# Minibinder variants against a Fiersviridae coat protein

The site on this Fiersviridae coat protein poses a mixed chemical problem. Its strands expose a tryptophan and aliphatic side chains among acidic and basic groups, so a binder must cover nonpolar surface while accommodating both kinds of charge. All structures and outcomes below came from computation, and none was measured experimentally.

Target sequence: MPQASNISIDDGQAAPSTHVFTVIKPQNDDSPSEFRDLSRTTRDQQVQITELVTRAKGNSSRDKVKLQITIPILRTDITGTTRVVDWSSVRCDYTIPQSCTDAEKADLFAYAKNLAAHASVEAAVVTSLPQY

Starting binder: SKKEFYKKAILELIKIFKEAGADEDEIDLVTRVYKEDIEDGDDEDDIRMFVKSGFFNGLILNIIEEELPGDPERYDEAMSLFRKLQQ

Backbone model:
Amino acid sequence: MPQASNISIDDGQAAPSTHVFTVIKPQNDDSPSEFRDLSRTTRDQQVQITELVTRAKGNSSRDKVKLQITIPILRTDITGTTRVVDWSSVRCDYTIPQSCTDAEKADLFAYAKNLAAHASVEAAVVTSLPQY
Amino acid sequence: SKKEFYKKAILELIKIFKEAGADEDEIDLVTRVYKEDIEDGDDEDDIRMFVKSGFFNGLILNIIEEELPGDPERYDEAMSLFRKLQQ
């Protein structure tokens, strides 16, 4: 089985910076794997990625891959104290029938990737306005 | 069910924090996390992923370790609940 490794992702700033999400722990049974950007001091302030892979078992014919990104929102007051005041998040759920061919899985992954990058999705996220 | 255990345990933690007089802004943040990400959750895996996350653990442990040591009874009770959440 492949070993968990750090994940590097660019941010969305005008001049993007690459952020490394350090492996905190690999997945163990139903306990998800965790990756955190350690550039912020405490874990409640750190941007994190969690992943849970569940293989079909018993009567289920479906594998599942669940991903979550949590982005704490920080504010520094006039005294210089930084606090978590809010958070944003993204959740992705993949449901994969065991009957899927390799080509069908490639399409699932490609559609999910390309949809998330589509300009209409970006506009919805940035403006909080539905499409007509 | 495990979903109901997670929900009840988090509500009990919030209650202990209020009774101990912990910082209201920190309690409000934990309360909002519960309401937005946990209360209406139907999928146990989603709740587990969140409850075991470093973000959630950090929010809870900040209160327990920084604000409750002056109240040993509530400290022990909160820490016991927190450890059960992590099992």

Each variant was made from, and compared with, the reference, meaning the best design up to that point. Target residues are labelled as such; all others belong to the binder.

## D37E

D37, in helix 2, hydrogen-bonded to target W87 and formed a salt bridge with target R91. The glutamate variant ranked better and became the reference. E37 kept both interactions and also packed against the tryptophan, suggesting that the extra methylene added useful surface without sacrificing charge.

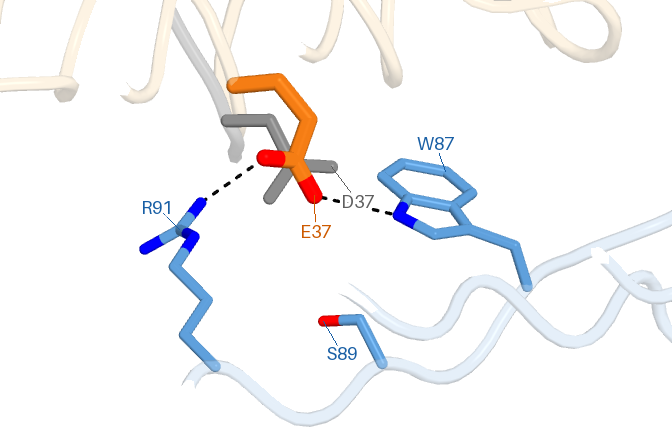
D37E near target W87, S89 and R91, with the old side chain gray, the new one orange and target residues blue. Only one of the repeated predictions is pictured each time, with dashes for its possible hydrogen bonds; the text goes by what most predictions agree on, which may be fewer bonds.

## G41R, F50V and R74K

Loop residue G41 and helix 5 residue R74 had no steady target contact, while F50 in helix 3 grazed target Q68 and T70. This variant ranked far better, and all three swaps were carried forward. R41 packed against target R91 despite their like charges, V50 lay at the edge of contact, and K74 stayed clear. E37 gained hydrogen bonds to target Q68, S89 and R91, the last involving backbone. Better seating of E37 may explain the gain, but no single swap can be credited.

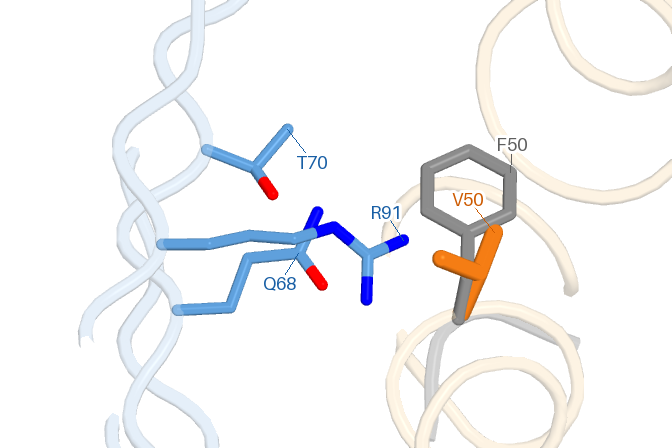
F50V beside target Q68, T70 and R91.

## E37D, R41D and R48M

E37 and R41 both met target R91, and R48 in helix 3 paired with target D30. The combination ranked worse. Both aspartates formed salt bridges with target R91, but D37 lost the packing on target W87 and the bonds to target Q68 and S89. M48 offered packing without a salt bridge. These losses apparently outweighed the new charge pairing.

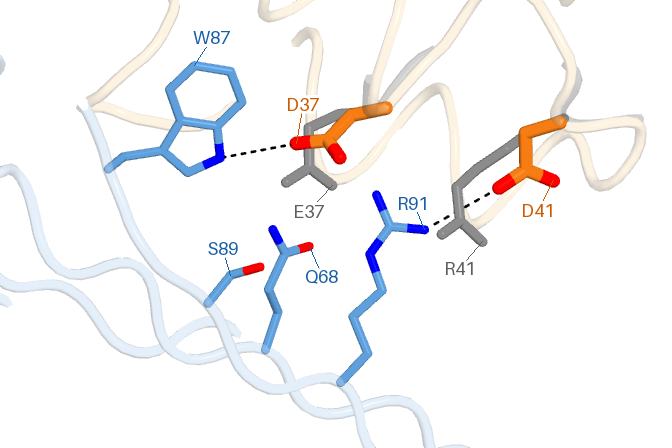
E37D and R41D with target Q68, W87, S89 and R91.

## D43Y, L61Q and N62D

Loop residue D43 formed a salt bridge with target K66. In helix 4, L61 brushed target R43 and N62 hydrogen-bonded to target D44. The variant ranked far worse. Although Q61 gained a hydrogen bond to the arginine, Y43 gave up the salt bridge and D62 set acid beside acid, both plausible electrostatic costs.

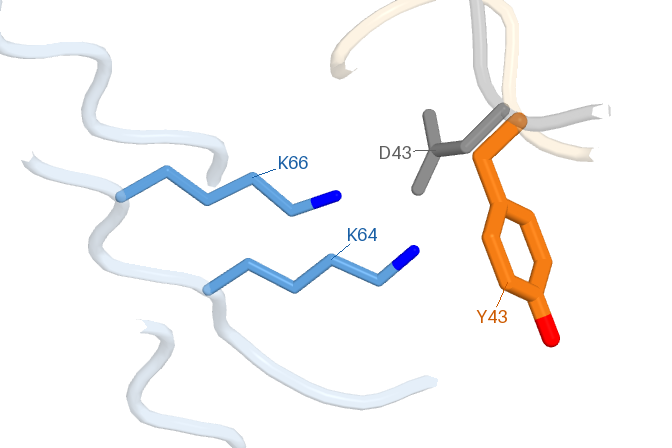
D43Y near target K64 and K66.

## E36L, G54D and F55N

E36 in helix 2 rested on target W87. In helix 4, G54 made backbone hydrogen bonds with target E34 and Q48, and F55 packed against target D44, T70, P72 and W87. Together the swaps ranked far worse, and no reliable pose emerged. Losing the ring, or bringing an acid near target E34, may have been responsible.

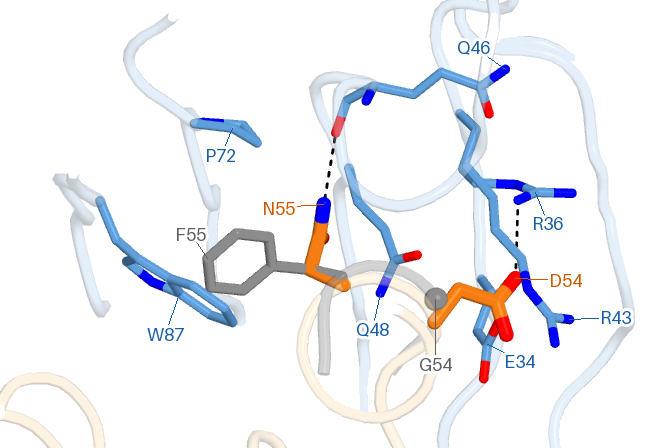
F55N and G54D with target E34, Q48, P72, W87 and their neighbors.

## R32Y, D45M and M49H

R32 in helix 2 engaged target V85, D86 and W87. In helix 3, D45 lay against target L52 and K66, and M49 stretched across target P32, T50, E51 and K66 to Q68. This set ranked far worse and could not be placed with confidence. Removing the salt bridge to target D86, or the flexible methionine, could each have contributed.

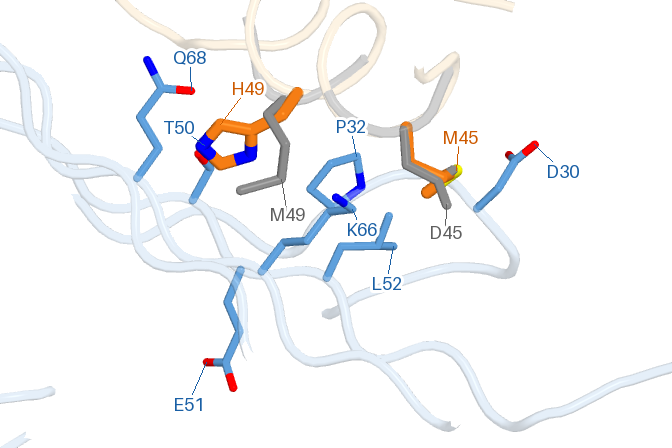
M49H and D45M laid onto the earlier design's pose, near target P32, T50, L52 and K66.

## L13I, L61E and E73K

L13 in helix 1 and E73 in helix 5 made no lasting target contact, and L61 only skimmed target R43. The result ranked better and became the reference, with all three swaps retained. E61 formed a salt bridge with target R43. As I13 and K73 remained out of contact, that pairing was the likeliest cause, though it was not tested alone.

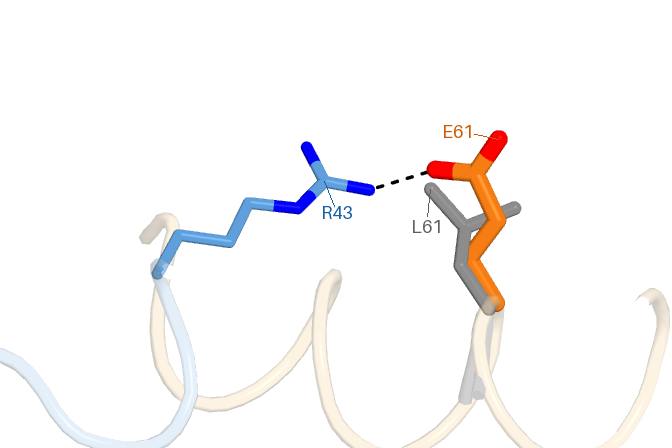
L61E beside target R43.

## R48K, M49V and F55H

R48 paired with target D30, M49 spanned the strands around target T50 and K66, and F55 lay against target P72 and W87. These replacements ranked far worse. K48 kept the salt bridge but lost a hydrogen bond to the target backbone, and V49 packed only on target Q68. H55 preserved the phenylalanine's contacts, albeit with a more polar ring. Reduced nonpolar burial was a plausible cause.

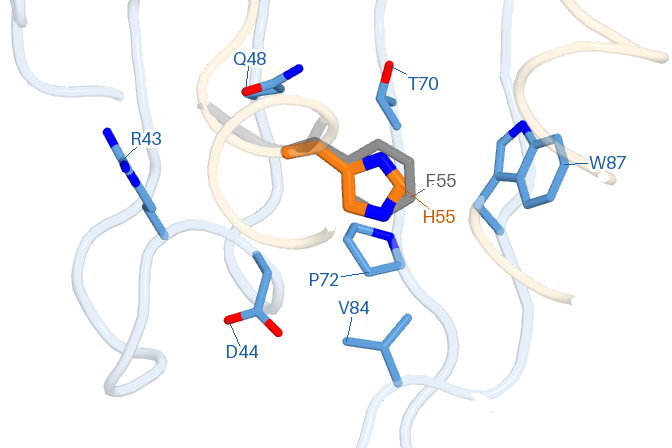
F55H among target D44, T70, P72 and W87.

## D25N, E37G and F55L

D25 in helix 2 had no steady partner, whereas E37 and F55 both packed on target W87. The variant ranked far worse than the reference. N25 remained uninvolved, G37 lost the glutamate's whole network, and L55 no longer reached target D44 or P72. Either loss could have mattered.

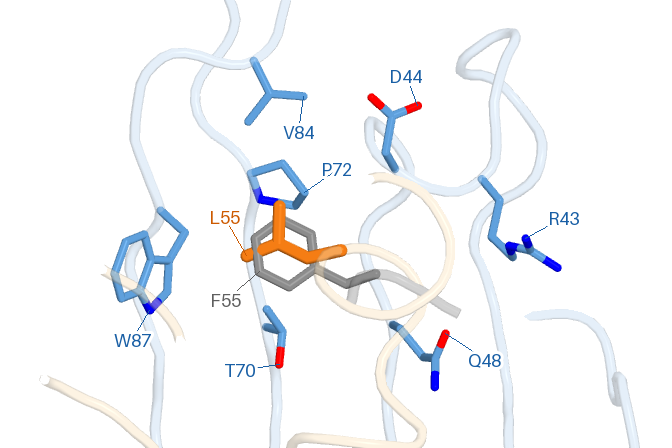
F55L with target D44, T70, P72 and W87.

## F55S, L59I and F82V

F55 and its helix 4 neighbor L59 both touched target D44, while F82 in helix 5 was outside the interface. Swapping all three ranked far worse. S55 hydrogen-bonded to target Q46 and Q48, I59 moved onto target W87, and L29, R32 and E36 lost their packing on that tryptophan. The new polar bonds seemingly could not replace the ring.

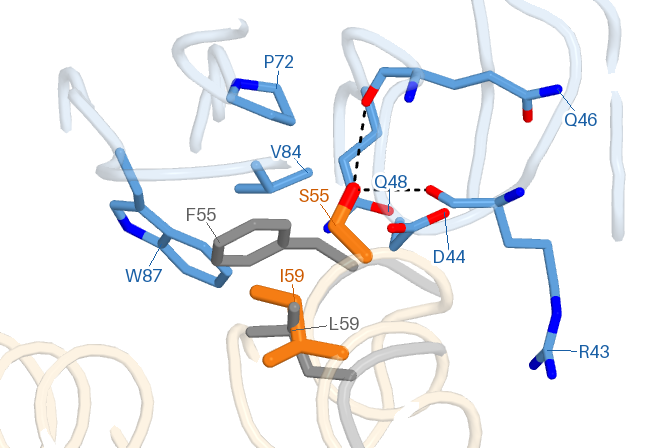
F55S and L59I near target D44, Q46, Q48 and W87.

## E37D, R41D and E61L

E37 and R41 contacted target R91, and E61 paired with target R43. This variant ranked far worse. Both aspartates again bridged to target R91, but D37 lost hold of target Q68 and W87, and L61 could not form a salt bridge. The result was consistent with a preference for glutamate at both 37 and 61.

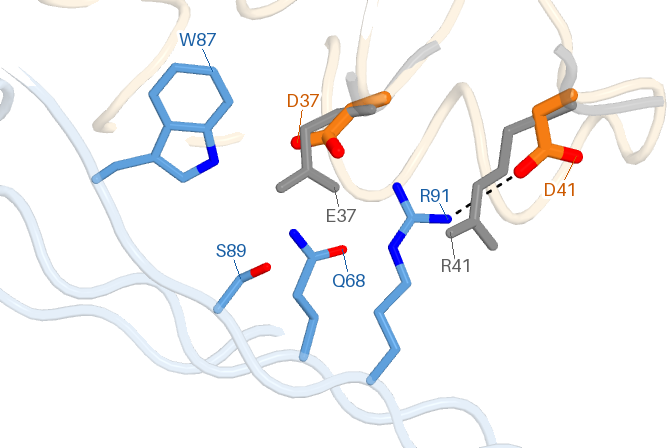
E37D and R41D beside target Q68, W87, S89 and R91.

## E37L, R48H and S53Q

E37 and R48 formed salt bridges with target R91 and D30, respectively, and loop residue S53 hydrogen-bonded to target Q48. The changes ranked far worse, leaving the pose uncertain. Leucine and a mostly neutral histidine would be expected to forfeit both charge pairs.

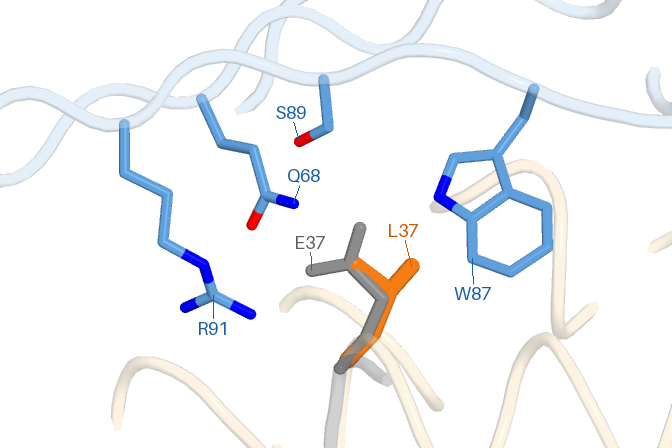
E37L laid onto the earlier design's pose, with target Q68, W87, S89 and R91.

## R41E, D46K and S53Q

R41 leaned on target R91, D46 in helix 3 paired with target K66 near target D93, and S53 bonded to target Q48. This combination also ranked far worse, without a dependable pose. K46 may have repelled target K66, or Q53, shared with the previous variant, may have been too bulky.

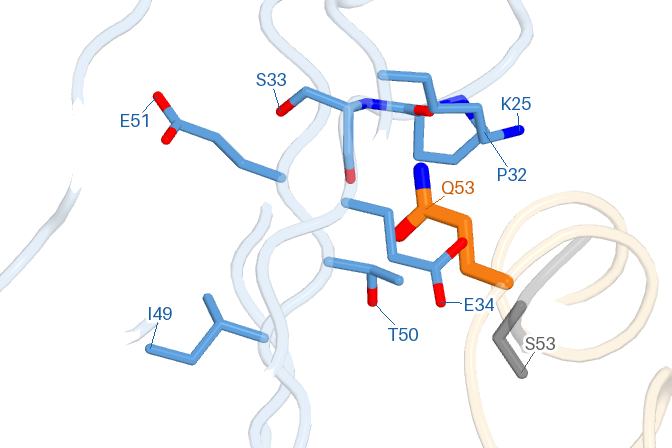
S53Q laid onto the earlier design's pose, near target K25, P32, E34 and T50.

## F55A

The ring of F55 sat among target D44, T70, P72 and W87. Alanine alone ranked far worse. A55 touched only the tryptophan, R32 and E36 lost their packing on it, and E37 lost its bond to target Q68. This isolated swap suggested that the ring both filled its own site and helped seat helix 2.

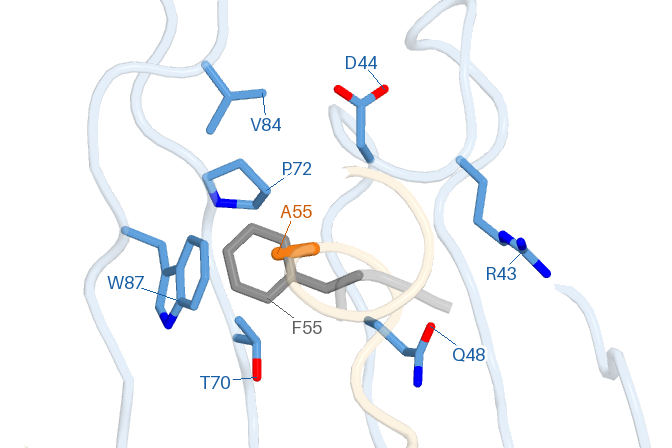
F55A with target D44, T70, P72 and W87.

## I27V

I27 in helix 2 made no steady contact with the target. The variant ranked about the same, and the reference was kept. V27 also stayed out of contact, so removing a methyl group here probably mattered little.

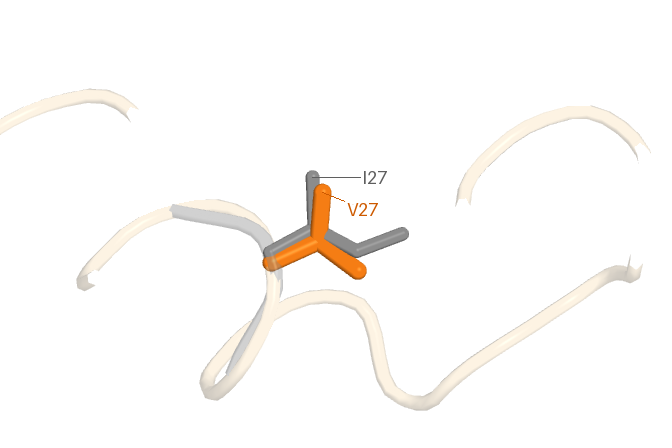
I27V, with no target residue close enough to be drawn.

## V33M, E37N and R48S

V33 in helix 2 and E37 packed on target W87, and E37 and R48 paired with target R91 and D30. The variant ranked far worse, and its placement was unresolved. Neutralizing both charges was a plausible cause, as was crowding the tryptophan with methionine.

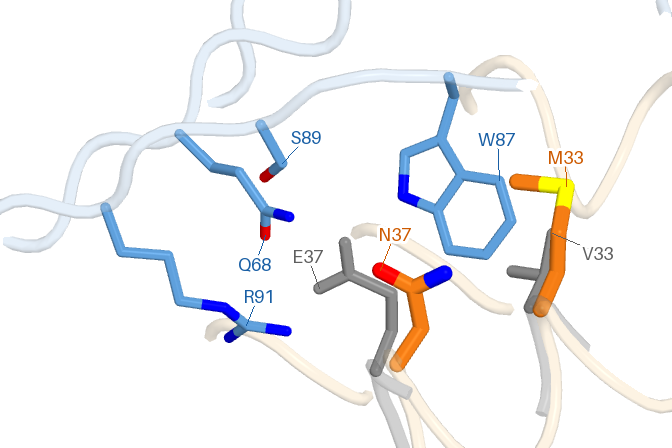
E37N and V33M laid onto the earlier design's pose, near target Q68, W87, S89 and R91.

## The final design

The best design carried L13I, D37E, G41R, F50V, L61E, E73K and R74K. It ranked far better than the start, with a confidently predicted interface.

Final binder: SKKEFYKKAILEIIKIFKEAGADEDEIDLVTRVYKEEIEDRDDEDDIRMVVKSGFFNGLIENIIEEELPGDPKKYDEAMSLFRKLQQ

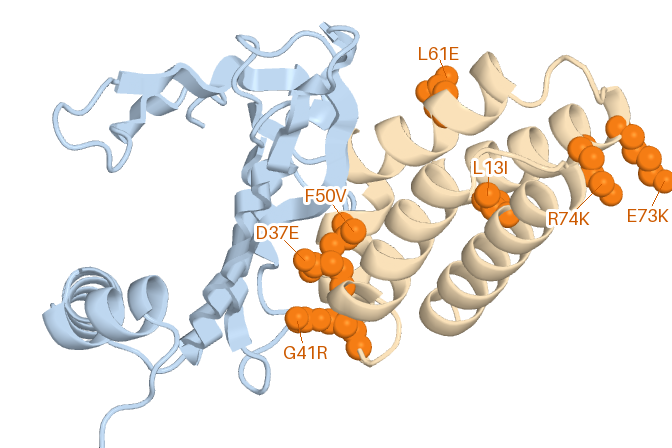
The final complex, with the target pale blue, the binder pale orange and side chains that differ from the start as orange spheres.

## What the predictions favored

The predictions favored surrounding target W87 with L29, R32, V33, E36, E37 and F55. Single swaps gave the firmest evidence: position 55 called for a large hydrophobic ring, and position 37 for glutamate, long enough to pack on the tryptophan while pairing with target R91.

Support for the rest came from combined swaps. It pointed to a long, flexible M49 across the strands, small residues at 53 and 54, and complementary charges: acids at 43 and 46 for target K66, glutamate at 61 for target R43, and arginines at 32 and 48 for target D86 and D30. R41 and V50 arrived together in a large gain, although R41 faced a like charge.

The changes to avoid, by these predictions, were shrinking F55 or making it polar, shortening or neutralizing E37, breaking established salt bridges, and placing an acid at 62 beside target D44.